# Substitutions in a minibinder against a DUF2153 protein

The target was a DUF2153 domain-containing protein from Thermoprotei: MSEFVKLFAANLTNWVEAQKAFLDTVEAVEKNLENADRLELILTTRAAFSHMVKTIEAFDKWLQDPFIVGHMPREMLLDVQRSVWEILKKLLELDIRHTTAFRDMLLKLSEDGKLNPVFFMPRGEQKPEERFRVSY

The starting design was an 89-residue minibinder: MSEEEELEKFQKEILLHRLFTKLLKFLLRLIGEGKYLKYEEFAEAFKEEMEEDIKKGKVSEEDVEEILEERKDEYKEIMELYFKYVYGR

Co-folded model of the target and the binder:
């Protein structure tokens, strides 16, 4: 195996481990937050989606380079896809759980007459710009 | 297997990876909008999303069908997570 292929494989492995560490950080934040911080957790999880999408797009750009394609071990492509799916599934579980809980909280506040009408605006109907693009 | 056949197979895997990326971006956009579609509705919506790329010849309709079928069980798994938290609590 050429030194370039070894270095490239090591860089991809490090990238996968960094995504797993980022997920661990999000899960740790979940354990330490009060219910009042739920919106922050949802936003942090969605920032993780944007980071993952940007990283996958960067990987796709590497795959357009004939030199990279000619030297890449085929099994590495499959390993990256499997790791991405595993991380995505855990991030989606966090997002679904906490978005659902936040919605239920807003509905309860509405029933109690404590809700500002702005809270009923669906997130996707506001300006849905840049939500899944990297901003850090 | 000949080297030609091996190269064509690897190029197909790269194409399917690009489609996987587009499918993930589309799925995450829908989830961000609160849209948790049944698989059949999601597949139809994704084909519409890819319509311009199909017209331009960047991907074939068969490739889009292939990635949708390949990811069908994974998509349904995500929708089961949604039902778990909406109904099962």

The site was largely helical, combining hydrophobic target residues such as F49, L63, L77, W85 and L92 with polar E57, R74, Q81 and K89. The binder engaged it mainly through its first and third helices. All structures were computed, and effects on binding were judged from those models rather than measured. Each mutant was made from, and compared with, the best design so far, termed the working design.

## R18K, K25Y and E74K

Incorporating R18K, K25Y and E74K was predicted to reduce affinity. Binder K25 had formed a salt bridge with target E57, which tyrosine cannot reproduce, and binder E74 had rested on target W85. The mutant could not be placed reliably, so the cause remained uncertain.

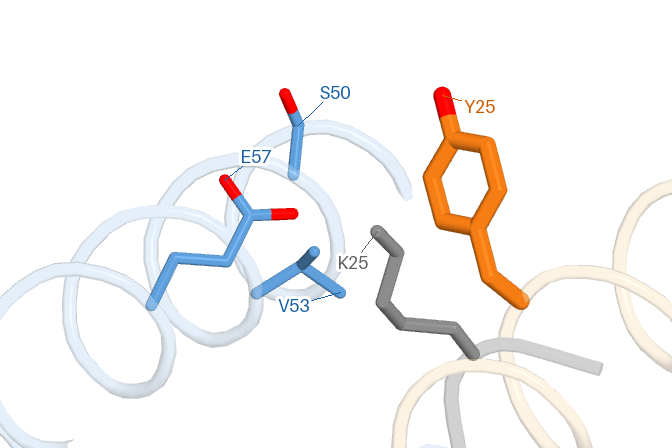
K25Y beside target S50, V53 and E57, with the old side chain gray, the new one orange and target residues blue. The close-ups each come from a single predicted structure, whose polar contacts are dashed; the text counts only contacts that most of the models share.

## L28F and E77P

L28F and E77P in the binder were expected to lower affinity. Binder L28 had contacted target F49, L88 and F132, while binder E77 paired with target K89. Proline removed that charge and may have disturbed the third helix, but no dependable complex emerged to show this.

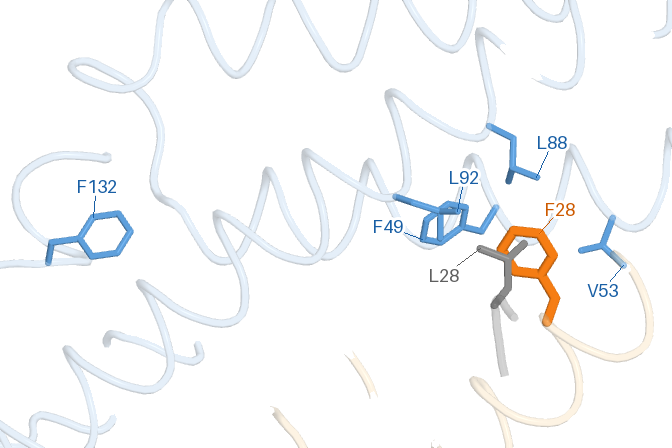
L28F among target F49, V53, L88, L92 and F132.

## F10R and L28I

Predicted binding after F10R and L28I was better than that of the working design, and both were kept. Position 10 exchanged packing against target V69, R74 and L77 for hydrogen bonds to the backbone of target V69 and M72. Binder I28 retained target F49 and L88 and traded F132 for V53. Either change could have been responsible.

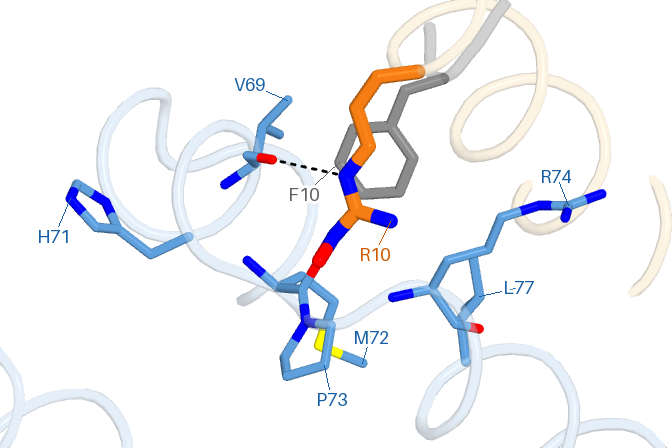
F10R near target V69, M72, R74 and L77.

## I14L

Modelled binding after I14L was tentatively unchanged, and isoleucine stayed. Leucine touched target V69 but no longer L63, suggesting some latitude in hydrophobic shape here.

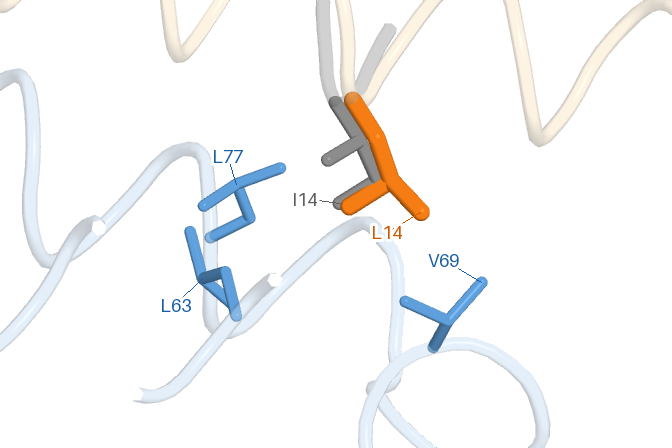
I14L with target L63, V69 and L77.

## K38S and I78F

Incorporating K38S and I78F was predicted to weaken binding. Binder K38, in a loop, had no stable target partner, whereas binder I78 had lain against target W85 and L92. Without a trustworthy model of the mutant, contacts could not explain the loss.

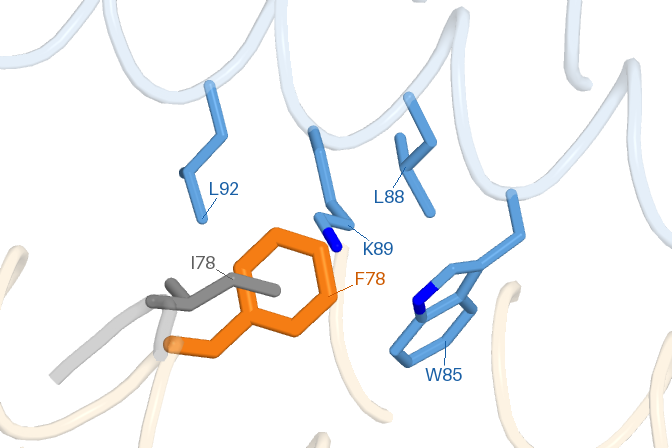
I78F beside target W85, L88, K89 and L92.

## K25R, Y36F and E77V

K25R, Y36F and E77V were expected to lower affinity sharply. Arginine preserved the charge facing target E57, and phenylalanine the ring that had met target I96, but valine could not maintain the salt bridge to target K89. That loss was only a candidate explanation, since the mutant's placement was uncertain.

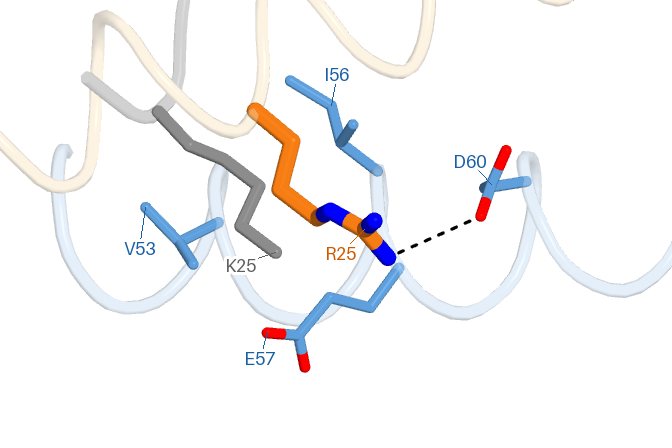
K25R near target V53, I56, E57 and D60.

## R71Q, E74P and Y85L

Computed binding after R71Q, E74P and Y85L surpassed that of the working design, and all three were carried forward. Binder Q71 kept a hydrogen bond to target Q81 and added one to W85, which binder P74 still touched. Binder L85 gave up hydrogen bonds to target E93 and R97 and packed against E93 and I96. Removing arginine and glutamate from around the target tryptophan may have suited its ring, though no substitution was isolated.

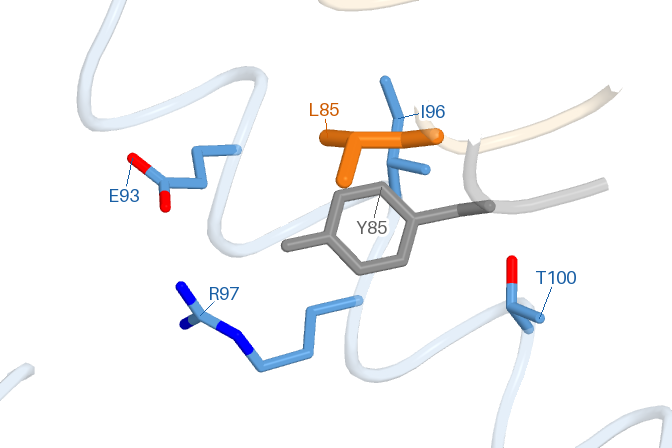
Y85L with target E93, I96, R97 and T100.

## R10S, F20Q and Y82M

Predicted binding after R10S, F20Q and Y82M was greatly reduced, with no reliable bound arrangement. Binder R10 had only grazed the target, but F20 had covered target Q81, V84 and W85, and binder Y82 had met target I96. Losing both aromatic rings plausibly weakened the packing.

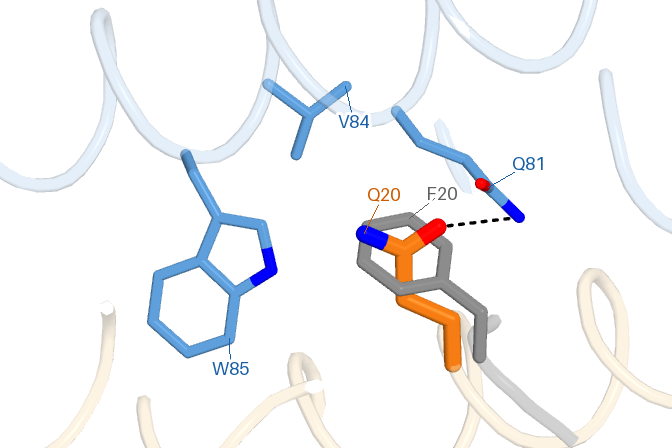
F20Q beside target Q81, V84 and W85.

## F20Y, I28V and I78L

Incorporating F20Y, I28V and I78L was not predicted to alter affinity, and none was adopted. Binder Y20 gained a hydrogen bond to the backbone of target Q81 but lost V84, binder V28 kept target F49 and V53, and binder L78 additionally reached target L88 and L92. The salt bridge from binder E70 to target R74 disappeared, so gains and losses may have cancelled.

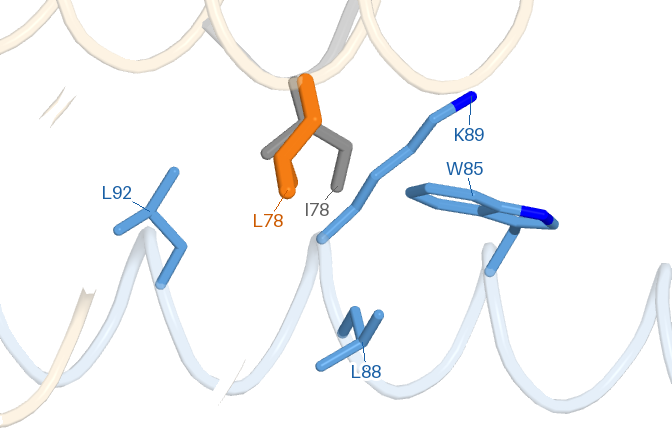
I78L among target W85, L88, K89 and L92.

## L23R, E33D and E70T

L23R, E33D and E70T in the binder were expected to lower affinity substantially. Binder E70 had paired with target R74, binder L23 had only brushed target W85, and binder E33 had no lasting contact. Losing the ion pair, or putting charge at a hydrophobic position, may have mattered, but the mutant complex was too uncertain to tell.

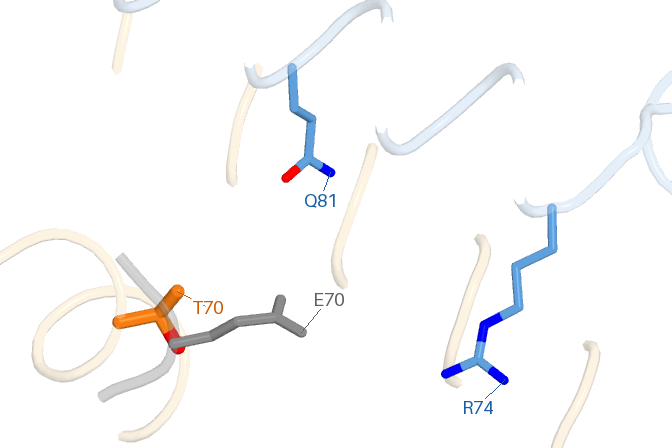
E70T near target R74 and Q81.

## I78F

Predicted binding after I78F alone was better than that of the working design, and it was retained. Isoleucine had contacted target W85 and K89; the larger ring also reached L88 and L92, probably filling this hydrophobic patch more completely. The earlier loss with I78F may therefore have reflected K38S or the different background.

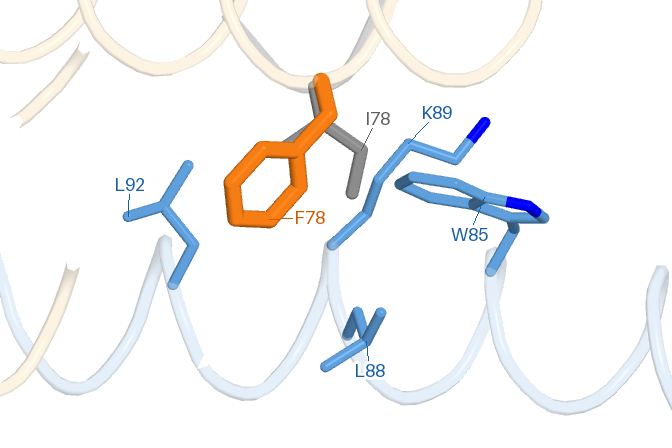
I78F with target W85, L88, K89 and L92.

## Q71Y, L81S and L85I

Modelled binding after Q71Y, L81S and L85I fell steeply, and no convincing binding geometry was found. The mutant replaced the glutamine bonded to target Q81 and W85, along with leucines covering target K89, L92, E93 and I96. Small, polar serine seemed a poor substitute for such packing, although its effect could not be separated.

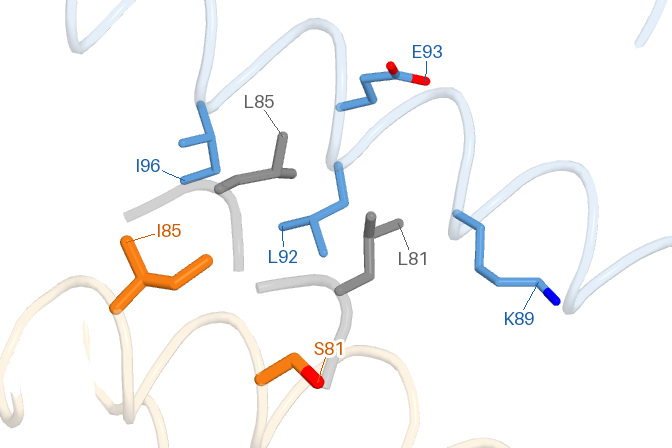
L85I and L81S, laid onto the earlier design's pose, near target K89, L92, E93 and I96.

## E6I

Incorporating E6I was predicted to make little difference, and it was not kept. Neither side chain engaged the target consistently. Contacts gained elsewhere, including a hydrogen bond from binder T21 to target D60, brought no evident benefit.

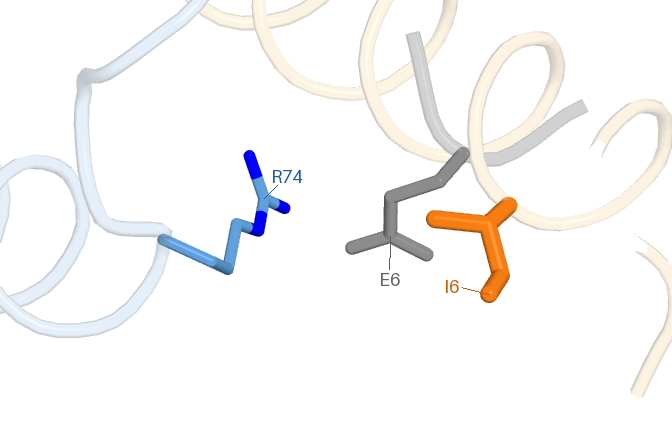
E6I with target R74.

## E6Q, K25R and L81I

E6Q, K25R and L81I were expected to leave affinity intact, and the working design stood. Binder Q6 stayed off the interface, R25 preserved the salt bridge to target E57, and binder I81 kept target K89 and L92 while adding E93. Conserving charge and hydrophobicity apparently sufficed.

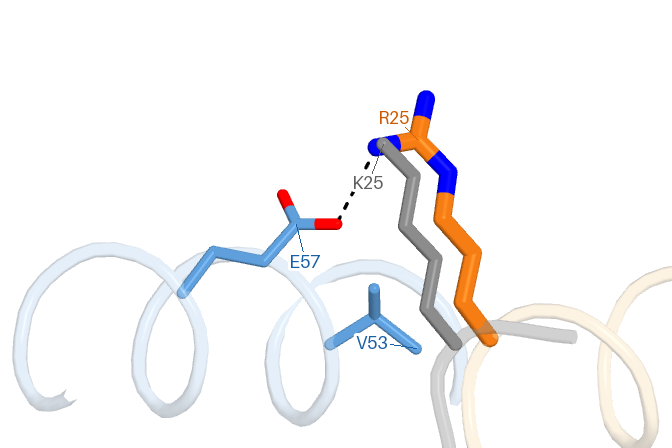
K25R beside target V53 and E57.

## H17F, G32M and S60T

Computed binding after H17F, G32M and S60T exceeded that of the working design, which this mutant replaced. Binder F17 lost histidine's hydrogen bond to target Q81 but packed against it, as well as L63, L77 and V80. Binder M32 reached target R46 and F49, which glycine had not, while binder T60 made no steady contact. Added nonpolar packing at 17, 32 or both was a plausible cause.

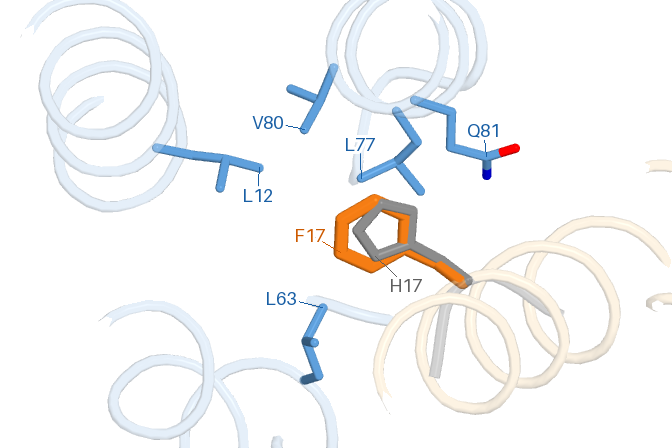
H17F among target L12, L63, L77, V80 and Q81.

## M1H and F17A

Predicted binding after M1H and F17A was tentatively reduced. Position 1 remained outside the interface, whereas binder A17 kept target L63 and L77 but lost V80 and Q81. This was consistent with a pocket that preferred a larger side chain.

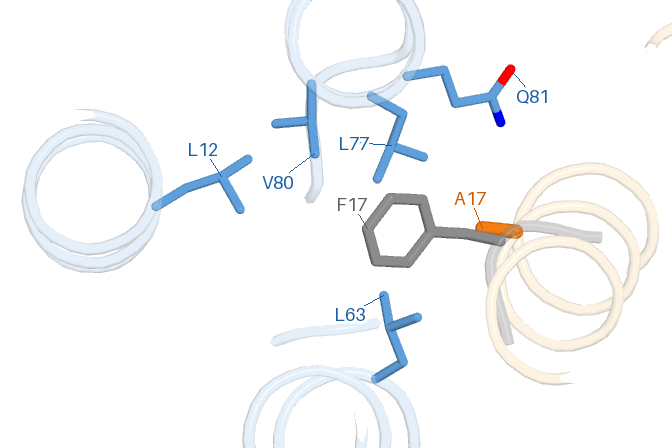
F17A with target L12, L63, L77, V80 and Q81.

## F17Y, F20Y and I28W

Incorporating F17Y, F20Y and I28W was predicted to reduce affinity greatly. Binder Y17 lost target V80 and Q81, while binder Y20 again bonded to the target Q81 backbone. Binder W28 left target L88 and reached R46 and S50, and binder M32 lost target R46. Since F20Y had appeared in a neutral mutant, the hydroxyl at 17 or the bulk at 28 seemed likelier causes.

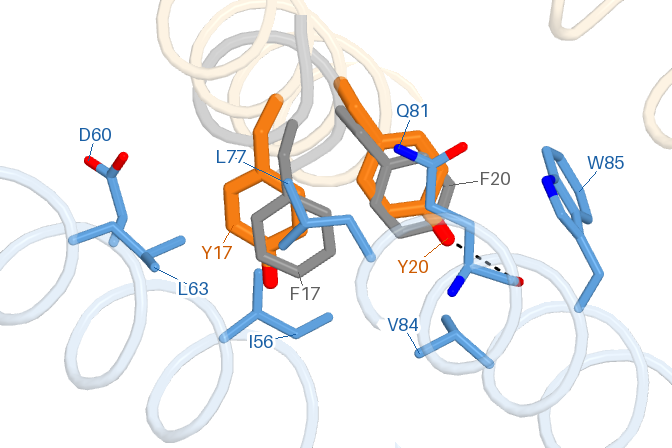
F17Y and F20Y near target L63, L77, Q81, V84 and W85.

## D53F

D53F in the binder was expected to leave affinity as it was, and it was not adopted. Neither aspartate nor phenylalanine made persistent target contact from this position in the second helix.

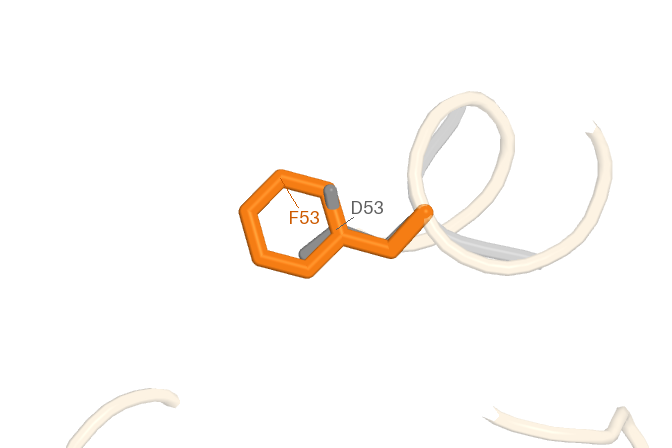
D53F, with no target residue close enough to be drawn.

## The resulting design

The best design overall carried F10R, H17F, L28I, G32M, S60T, R71Q, E74P, I78F and Y85L. Its interface was modelled with confidence, and its predicted binding was far better than that of the starting design.

Its sequence was: MSEEEELEKRQKEILLFRLFTKLLKFLIRLIMEGKYLKYEEFAEAFKEEMEEDIKKGKVTEEDVEEILEEQKDPYKEFMELYFKLVYGR

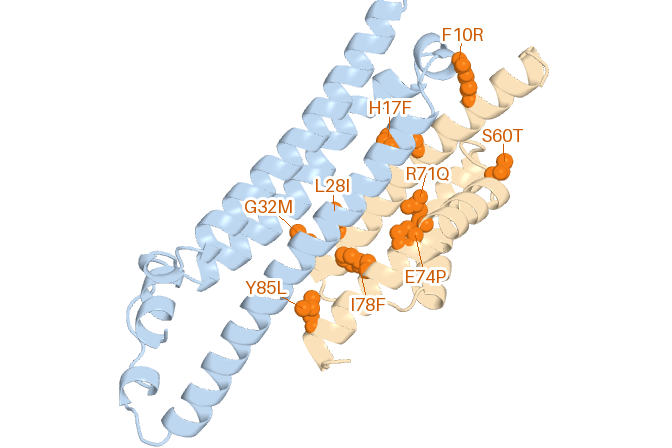
The whole final complex, with the target pale blue, the binder pale orange and side chains that differ from the start as orange spheres.

## What the predictions favored

On the binder's first helix, the predictions favored a continuous hydrophobic face: phenylalanine at 17 against target L63, L77 and V80, an aromatic ring at 20 beside target W85, and aliphatic residues at 24, 28 and 32 running toward target F49. Charged residues bordered this face, with binder R10 bonding to the backbone of target G70, and binder E13, R18 and K25 pairing with target R74, D60 and E57, respectively.

On the third helix, they favored phenylalanine at 78 against target W85, L88 and L92, the only gain traced to a single substitution. It was accompanied by a hydrogen-bonding glutamine at binder position 71, glutamate at 77 opposite target K89, and aliphatic side chains at binder positions 81 and 85.

The predictions disfavored mutants that removed the binder's rings at 17 or 20, combined tyrosine at 17 with tryptophan at 28, put serine at 81, or removed the charges at 25 or 77. Each of these came with other substitutions, so the case for avoiding any one of them remained an inference.